Mutating a nanobody against a PTS sugar transporter subunit IIA

The starting design is a 124-residue nanobody directed at PTS sugar transporter subunit IIA from Selenomonadaceae. All structures and effects on binding described here are computed predictions, not laboratory measurements.

Target sequence: MKMIFVANEHLATALQESLAGYFDRPDTAAVDFCYPDHEAGTRRLAKILSEALDRNPAENFLILADTFGSTAYNETSLLLSRTGLSGRAVVVTGMNLPMAIKYYGLKDAVSLGYLHELQEDAAKESYAG

Starting design: QVKLEESGGGLVQAGGSLRLSCAASERISNVLSDAWFRQAPGAEREFVAVIVWIGGFTYYADSVKGRFTISRDNAKVTVYLQMNNLKREDTAVYFCAVALKGRSFVSPEDYNYWGQGTQVTVSS

Here is the predicted structure of the unmutated complex.
């Protein structure tokens, strides 16, 4: 399963670099959607998806997004729909380092459906009173 | 050098419970996760449970899910495995392990420190 970070500005790259502190050369990609040319981010994401499918046509995707409704989230969701990949990807919003560690450590040991269920539990635990 | 020591193994009847403990000889810096593995005679060492230090996330092998609980004492360098409703197929040597860095949580190759093992034998 291919893990990809997407976020506005530089957060995706920053989280990818932070993850490398916990895993030896983690196999991930990061896409920064930088103002004013967020279409460059969409083109980079499309290339990453295409190259992953060229290497493994049965590849599934785990995409961690900064926040629901961000440019990065919206462009990712739209691209997955247009390319017919929505059923082969799980998009998780509200990304942070504990989430990245958890998902990276499990992505090759669990199903796509399990990761979707795990995302629902994380949303319940993200609470500020 | 850091040494891990398991305790709490033994002989138990099917349906019974055991609690394993794993203590480190000293505090280990930069720990990613603590895990339990087991090895039955003639088998490869297999994953049982993991607890990730950051966030406290736990994960279990399907064969033990709902019966076993991994936990960590935040104030001590001790990890526990509570094993309930034990079955004959749970008979194995149980090893605790600590990873500083790795590729996954479930692969033995990603663990840096290992205990010597403690025998768990489940009788009918």
């Amino acid at each position: 399963m291919k893990m990809i970070f997407v976020a506005n500005e530089h957060l995706a790259t920053a989280l990818q670099e932070s993850l490398a502190g916990y895993f030896d050369r983690p196999d991930t990609a990061a896409v920064d959607f930088c103002y004013p040319d967020h279409e460059a981010g969409t083109r980079r994401l499309a290339k990453i998806l295409s190259e992953a499918l060229d290497r493994n046509p049965a590849e599934n995707f785990l995409i961690l997004a900064d926040t629901f409704g961000s440019t990065a989230y919206n462009e990712t969701s739209l691209l997955l729909s247009r390319t017919g990949l929505s059923g082969r990807a799980v998009v998780v919003t509200g990304m942070n380092l504990p989430m990245a560690i958890k998902y990276y450590g499990l992505k090759d040991a669990v199903s796509l459906g399990y990761l979707h269920e795990l995302q629902e539990d994380a949303a319940k635990e993200s609470y500020a009173g | 050098q850091v040494k891990l020591e398991e305790s709490g193994g033994g002989l138990v009847q099917a349906g019974g419970s055991l609690r394993l403990s794993c203590a480190a000889s000293e505090r280990i810096s930069n720990v990613l996760s603590d895990a339990w593995f087991r090895q039955a005679p003639g088998a490869e060492r297999e994953f049982v449970a993991v607890i990730v230090w950051i966030g406290g996330f736990t994960y279990y092998a399907d064969s033990v899910k709902g019966r076993f609980t991994i936990s960590r004492d935040n104030a001590k360098v001790t990890v526990y495995l509570q094993m309930n409703n034990l079955k004959r197929e749970d008979t194995a040597v149980y090893f605790c392990a600590v990873a500083l860095k790795g590729r996954s949580f479930v692969s033995p190759e990603d663990y840096n420190y290992w205990g010597q093992g403690t025998q768990v034998t489940v009788s009918s």

Numbering is sequential along each chain, not an antibody scheme, and residues belong to the binder unless marked as the target's.

The nanobody sits on a mostly helical surface and an adjoining loop. In CDR1, Leu32 rests on target Tyr22 and Phe23. In CDR2, Ile54 meets target Tyr22, Pro98 and Ile101, while Phe57 and Tyr59 cover the area around target Leu106. In CDR3, Lys101 and Gly102 hydrogen bond along the stretch from target Ala20 to Asp24, Phe105 lies between target Phe23 and a helix, and Val106 touches target Ala109.

Trial 1. For the Leu32Asn variant, the predicted strength of binding grows. This CDR1 position trades nonpolar contact with target Tyr22 and Phe23 for a hydrogen bond to the backbone of target Tyr22, while Ser104 loses its bond to target Gly105. An accessible backbone group may suit an amide better than a hydrocarbon. The variant becomes the running best.

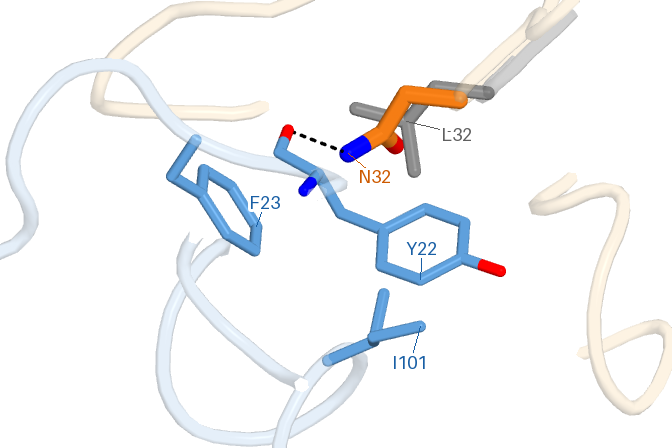
Leu32Asn beside target Tyr22, Phe23 and Ile101, with the old side chain gray, the new one orange and target residues blue. The close-ups each come from a single predicted structure, whose polar contacts are dashed; the description keeps to bonds found in a majority of the models.

Trial 2. The short version for Ser33Ala+Ser104Asn: worse predicted binding. Position 33 in CDR1 has no stable target contact either way, and position 104 in CDR3 still only grazes target Gly105. Asn32 gains packing against target Tyr22, but Phe105 loses contact with target Lys102. That loss may contribute, though neither mutation can be singled out. Both are dropped.

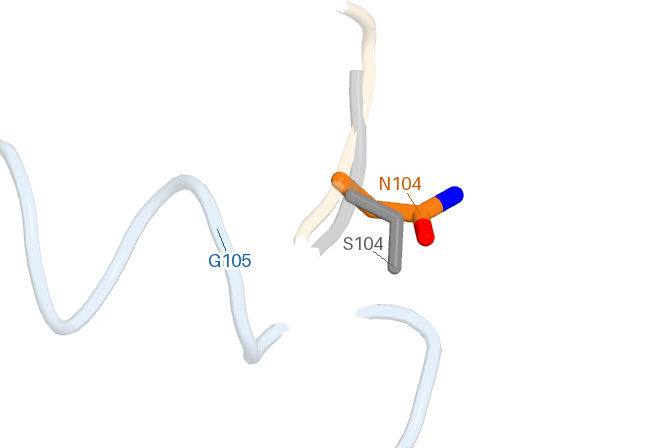
Ser104Asn beside target Gly105.

Trial 3. Versus the running best, the Leu100Asp variant is predicted to be a much weaker binder. Both side chains at this CDR3 position merely brush target Tyr22, and Asn32 gains packing there, so the contacts do not explain the drop. Replacing leucine with a charged group might disturb the loop's own structure. Leu100 stays.

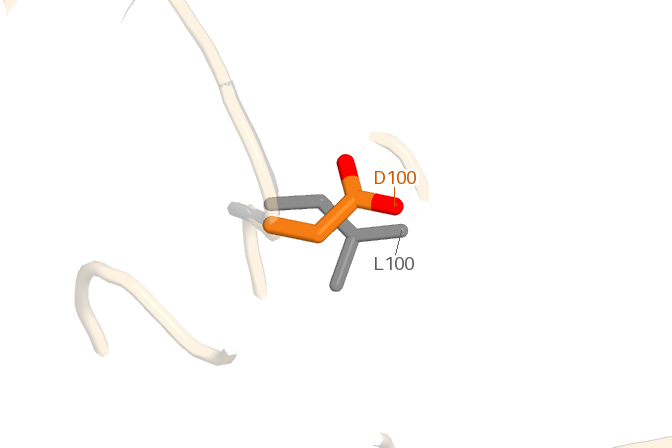
Leu100Asp, with no target residue near enough to draw.

Trial 4. For Ser29Pro+Ala99Met+Ser104Asn, the computed strength of binding grows. Positions 29 in CDR1 and 99 in CDR3 make no lasting target contact before or after. Asn104 lightly touches target Asp108 and Ala109 as well as Gly105, and Arg103 gains a salt bridge to target Asp24. Proline might stiffen its loop and methionine might fill space within the binder, but their effects are not separated. All three mutations enter the running best.

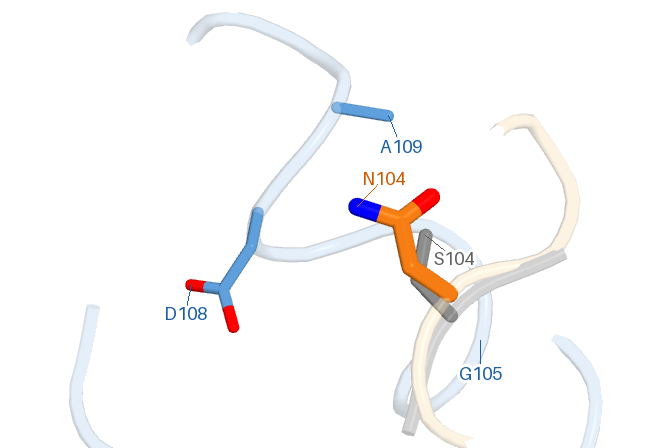
Ser104Asn beside target Gly105, Asp108 and Ala109.

Trial 5. The short version for Lys101Arg: no expected change in binding. Arginine keeps this CDR3 position's contacts with target Gly21, Phe23 and Asp24 and adds target Tyr22. The hydrogen bond to the backbone of target Ala20 disappears, as does the Arg103 salt bridge. Either long, flexible, positive side chain seems able to lie along this stretch. Lys101 is retained.

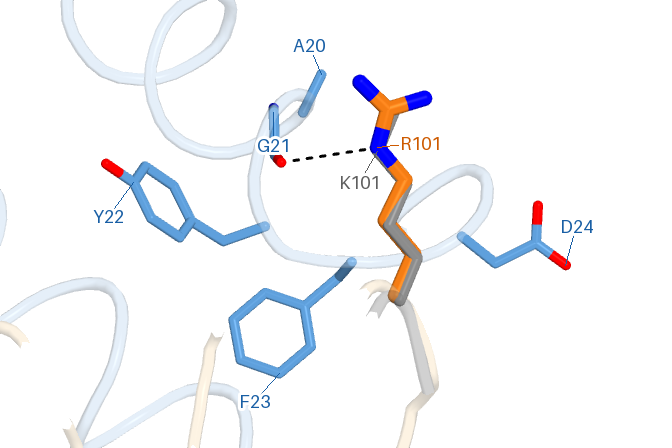
Lys101Arg along target Ala20, Gly21, Tyr22, Phe23 and Asp24.

Trial 6. Versus the running best, Tyr59Glu+Gly102Asp+Arg103Tyr is predicted to bind far more weakly. The variant cannot be placed reliably, so only the old contacts offer clues. In the running best, Tyr59 covers target Leu106, Val110 and Tyr114, while target Asp24 pairs with the Gly102 backbone and the Arg103 charge. New acids facing a nonpolar patch and an aspartate could both be unfavorable. None of the mutations is kept.

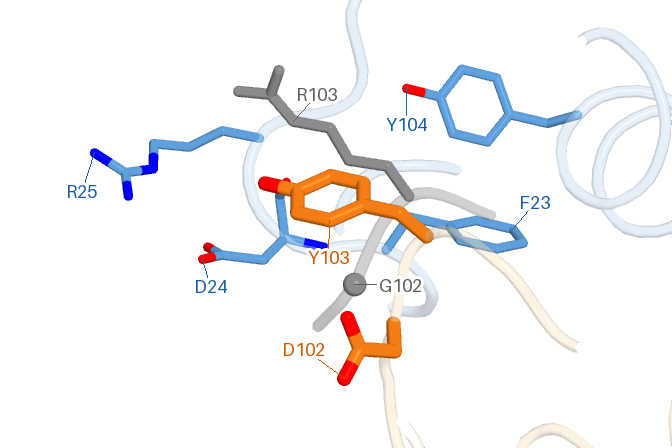
Arg103Tyr and Gly102Asp with target Phe23, Asp24, Arg25 and Tyr104.

Trial 7. For the Lys101Trp variant, the modelled strength of binding shrinks. Tryptophan still contacts target Phe23 and Asp24 and forms a backbone hydrogen bond with the latter, but gives up target Gly21. The bond to target Ala20 and the Arg103 salt bridge also go. Since Lys101Arg tolerates losing both of those, a poor fit of the rigid, bulky ring is the likelier cause. Lys101 stays.

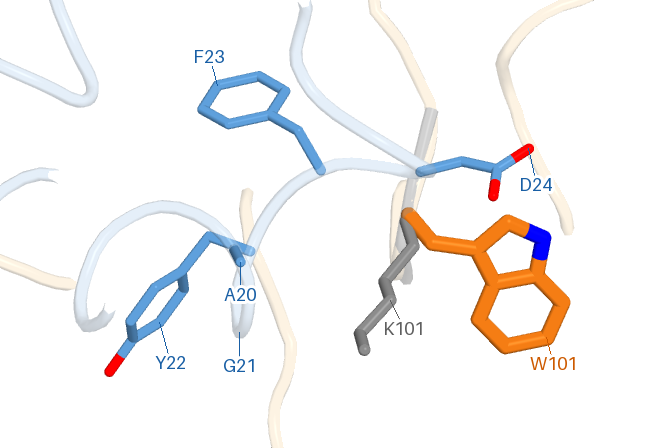
Lys101Trp along target Ala20 through Asp24.

Trial 8. The short version for Trp53Arg: likely no change in predicted binding. Neither side chain at this CDR2 position engages the target steadily, which may be why such different chemistry is tolerated. The Arg103 salt bridge again disappears without evident cost. The running best is unchanged.

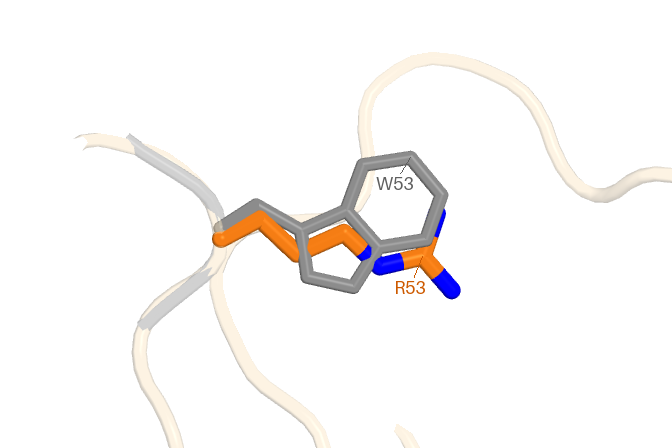
Trp53Arg, with no target residue within drawing range.

Trial 9. Versus the running best, Trp53Arg+Ser107Thr is expected to be an equally good binder. Position 107 in CDR3, like position 53, has no persistent target contact with either side chain, so threonine's extra methyl group appears to add nothing to the interface. Neither mutation is carried forward.

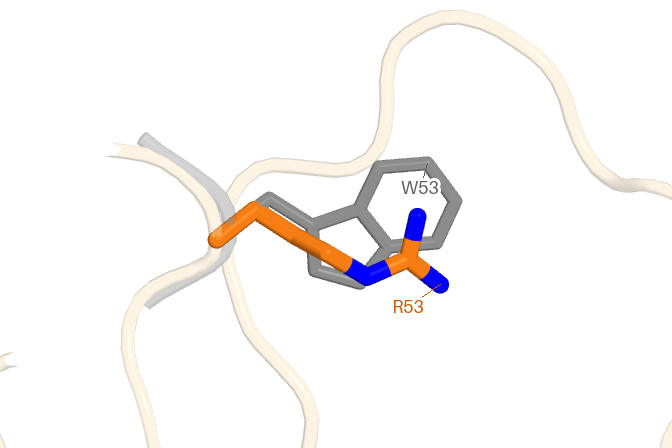
Trp53Arg in the double variant, with no target residue close enough to show.

Trial 10. For the Phe105Gly variant, the predicted strength of binding shrinks sharply. In CDR3, Phe105 nestles against target Phe23, Ile101, Lys102, Gly105 and Leu106 and shares a backbone hydrogen bond with target Gly105. With glycine, no dependable binding arrangement emerges. Removing the ring probably empties a central hydrophobic contact and may also loosen the loop. Phe105 is retained.

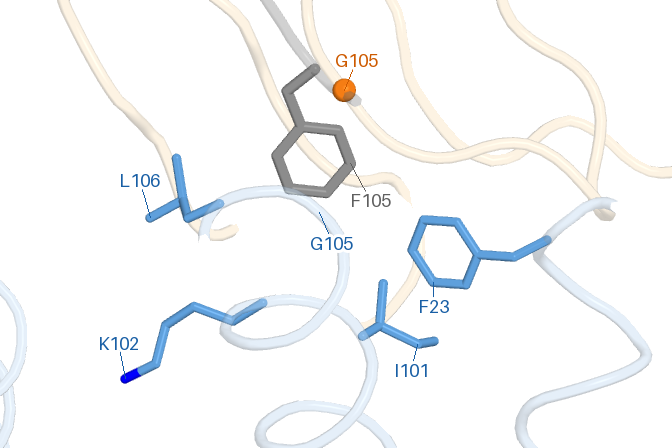
Phe105Gly laid onto the earlier design's pose, with target Phe23, Ile101, Lys102, Gly105 and Leu106.

Trial 11. The short version for Ile54Val: about the same computed binding. Valine is one carbon smaller but still reaches target Tyr22, Pro98 and Ile101 from CDR2, which apparently suffices for this nonpolar patch. The Arg103 salt bridge is lost. The running best keeps Ile54.

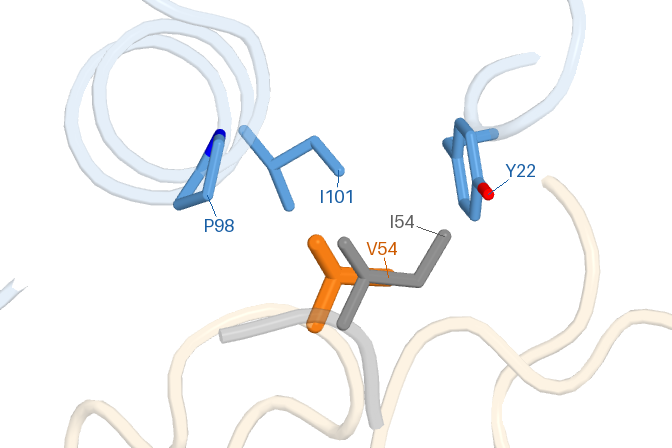
Ile54Val against target Tyr22, Pro98 and Ile101.

Trial 12. Versus the running best, Asn32Leu+Ser33Ala+Lys101Arg is modelled as the weaker binder. Leu32 returns to resting on target Tyr22 and Phe23 and gives up the backbone hydrogen bond. Ala33 makes no steady contact. Arg101 bonds to the backbone of target Gly21 in place of lysine's contacts, and the Arg103 salt bridge goes. Trial 1 makes the reversal at position 32 a plausible cause, although Ser33Ala also appears in the weaker variant of trial 2. The set is discarded.

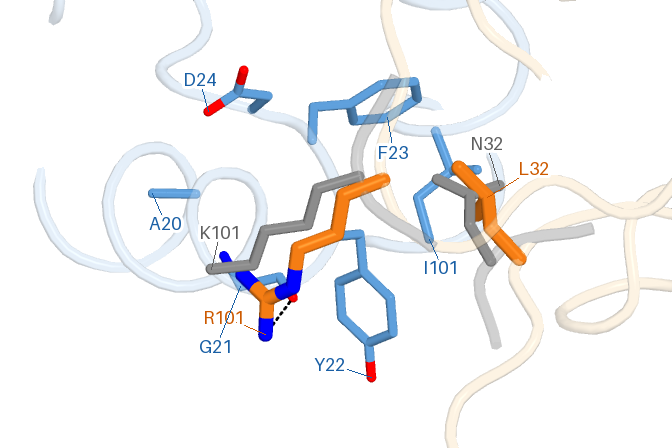
Lys101Arg and Asn32Leu with target Ala20 through Asp24 and Ile101.

Trial 13. For Tyr59His+Gly102Ser, the expected strength of binding falls steeply. Histidine keeps contact with target Leu106 and Tyr114 and hydrogen bonds to the latter, but no longer reaches target Val110. Ser102 preserves the backbone bond to target Asp24, while Lys101 and Arg103 lose their contacts with that residue. Reduced nonpolar coverage, a loop strained by replacing glycine, or both could be responsible. Neither mutation is kept.

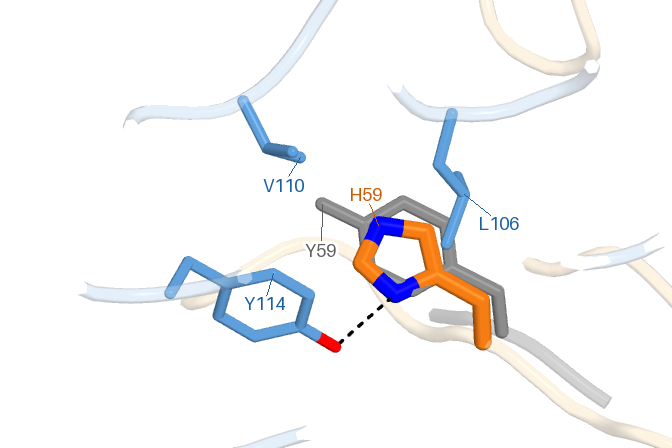
Tyr59His against target Leu106, Val110 and Tyr114.

Trial 14. The short version for Ser107Thr: no predicted change. Neither small hydroxyl side chain holds a contact with the target, in agreement with trial 9. Ser107 stays.

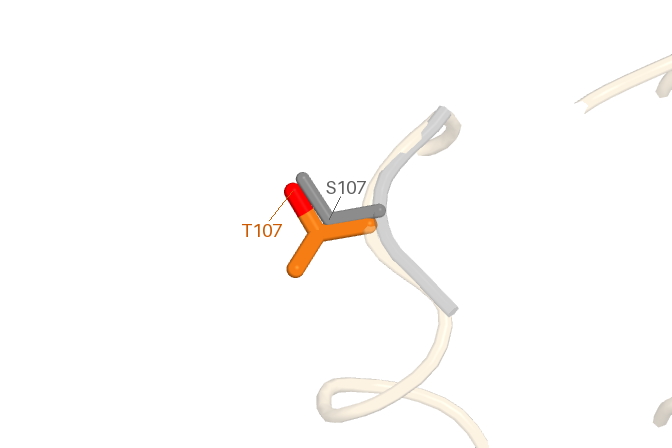
Ser107Thr, with no target residue near enough to draw.

Trial 15. Versus the running best, Ile54Trp+Lys101Asn+Phe105Lys is predicted to be a far weaker binder. Its placement is too uncertain to assign new contacts. Tryptophan may crowd the patch at target Pro98, asparagine may be too short to follow the target loop, and lysine puts a charge where the Phe105 ring meets target Phe23 and Ile101. Trial 10 suggests that losing the ring could be enough, but the causes are not separated here. All three are dropped.

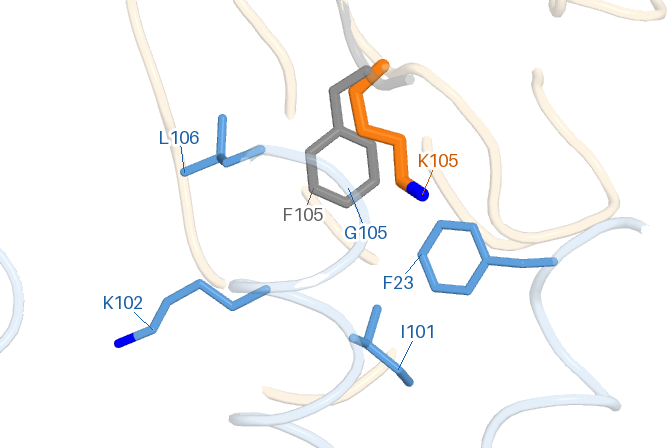
Phe105Lys laid onto the earlier design's pose, with target Phe23, Ile101, Lys102, Gly105 and Leu106.

Trial 16. For Ile54Leu+Asp110Ser, the computed strength of binding grows. Leucine keeps the contacts with target Tyr22, Pro98 and Ile101 and also reaches target Leu97. Asn32 gains packing against target Tyr22, and the Arg103 salt bridge is lost. Branching farther from the backbone may help leucine fill the patch. Position 110 in CDR3 has no stable target contact either way, but removing its charge could contribute indirectly. Both mutations join the running best.

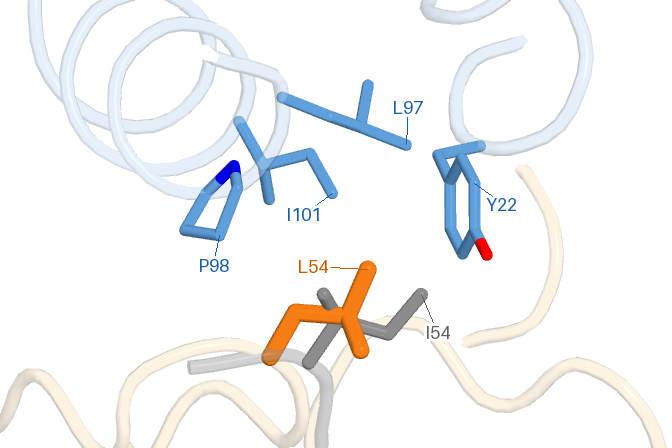
Ile54Leu against target Tyr22, Leu97, Pro98 and Ile101.

Trial 17. The short version for Phe57Asp+Gly102Ser: much worse predicted binding. No trustworthy model of the complex results. In the running best, Phe57 in CDR2 lies against target Lys102, Leu106 and Leu118, and a short, charged aspartate probably covers those leucines poorly. Gly102Ser, at the backbone link to target Asp24, also features in the large loss of trial 13 and may share responsibility. Neither is kept.

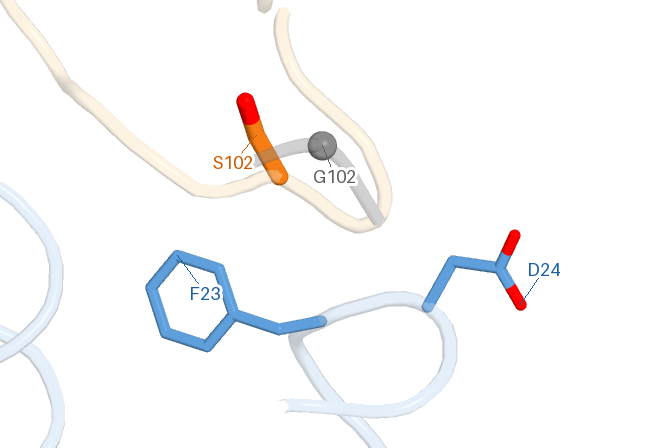
Gly102Ser beside target Phe23 and Asp24.

The overall best is the design from trial 16, which carries Ser29Pro+Leu32Asn+Ile54Leu+Ala99Met+Ser104Asn+Asp110Ser. It is predicted to bind far better than the starting design, and its interface is modelled with confidence.

Final design: QVKLEESGGGLVQAGGSLRLSCAASERIPNVNSDAWFRQAPGAEREFVAVIVWLGGFTYYADSVKGRFTISRDNAKVTVYLQMNNLKREDTAVYFCAVMLKGRNFVSPESYNYWGQGTQVTVSS

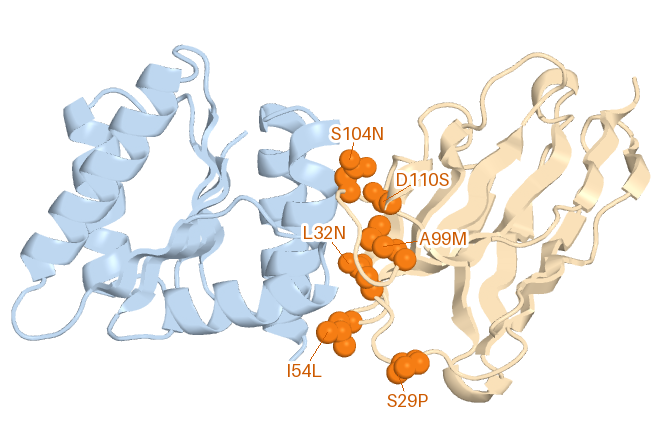
The whole final complex, with the target pale blue, the binder pale orange and side chains that differ from the start as orange spheres.

Against this target, the predictions favor hydrophobic coverage of the helices together with hydrogen bonds to the backbone in and beside the loop. The aromatic ring of Phe105 is the best-supported anchor. Phe57 and Tyr59 extend the aromatic cover around target Leu106, although both are changed only in combinations, and Val106 covers target Ala109. Position 54 suits a branched aliphatic side chain, with leucine reaching target Leu97. Along the target loop, the predictions favor asparagine at 32, a long, flexible lysine or arginine at 101, and probably glycine at 102, since every combination replacing it fares much worse.

The predictions argue against removing the ring at 105, placing tryptophan at 101, or putting aspartate at 100, even though Leu100 hardly meets the target. Combinations that bring charge to the aromatic positions also fare badly. Arginine at 53 and threonine at 107 are tolerated without gain, and the salt bridge from Arg103 to target Asp24 appears dispensable for predicted binding.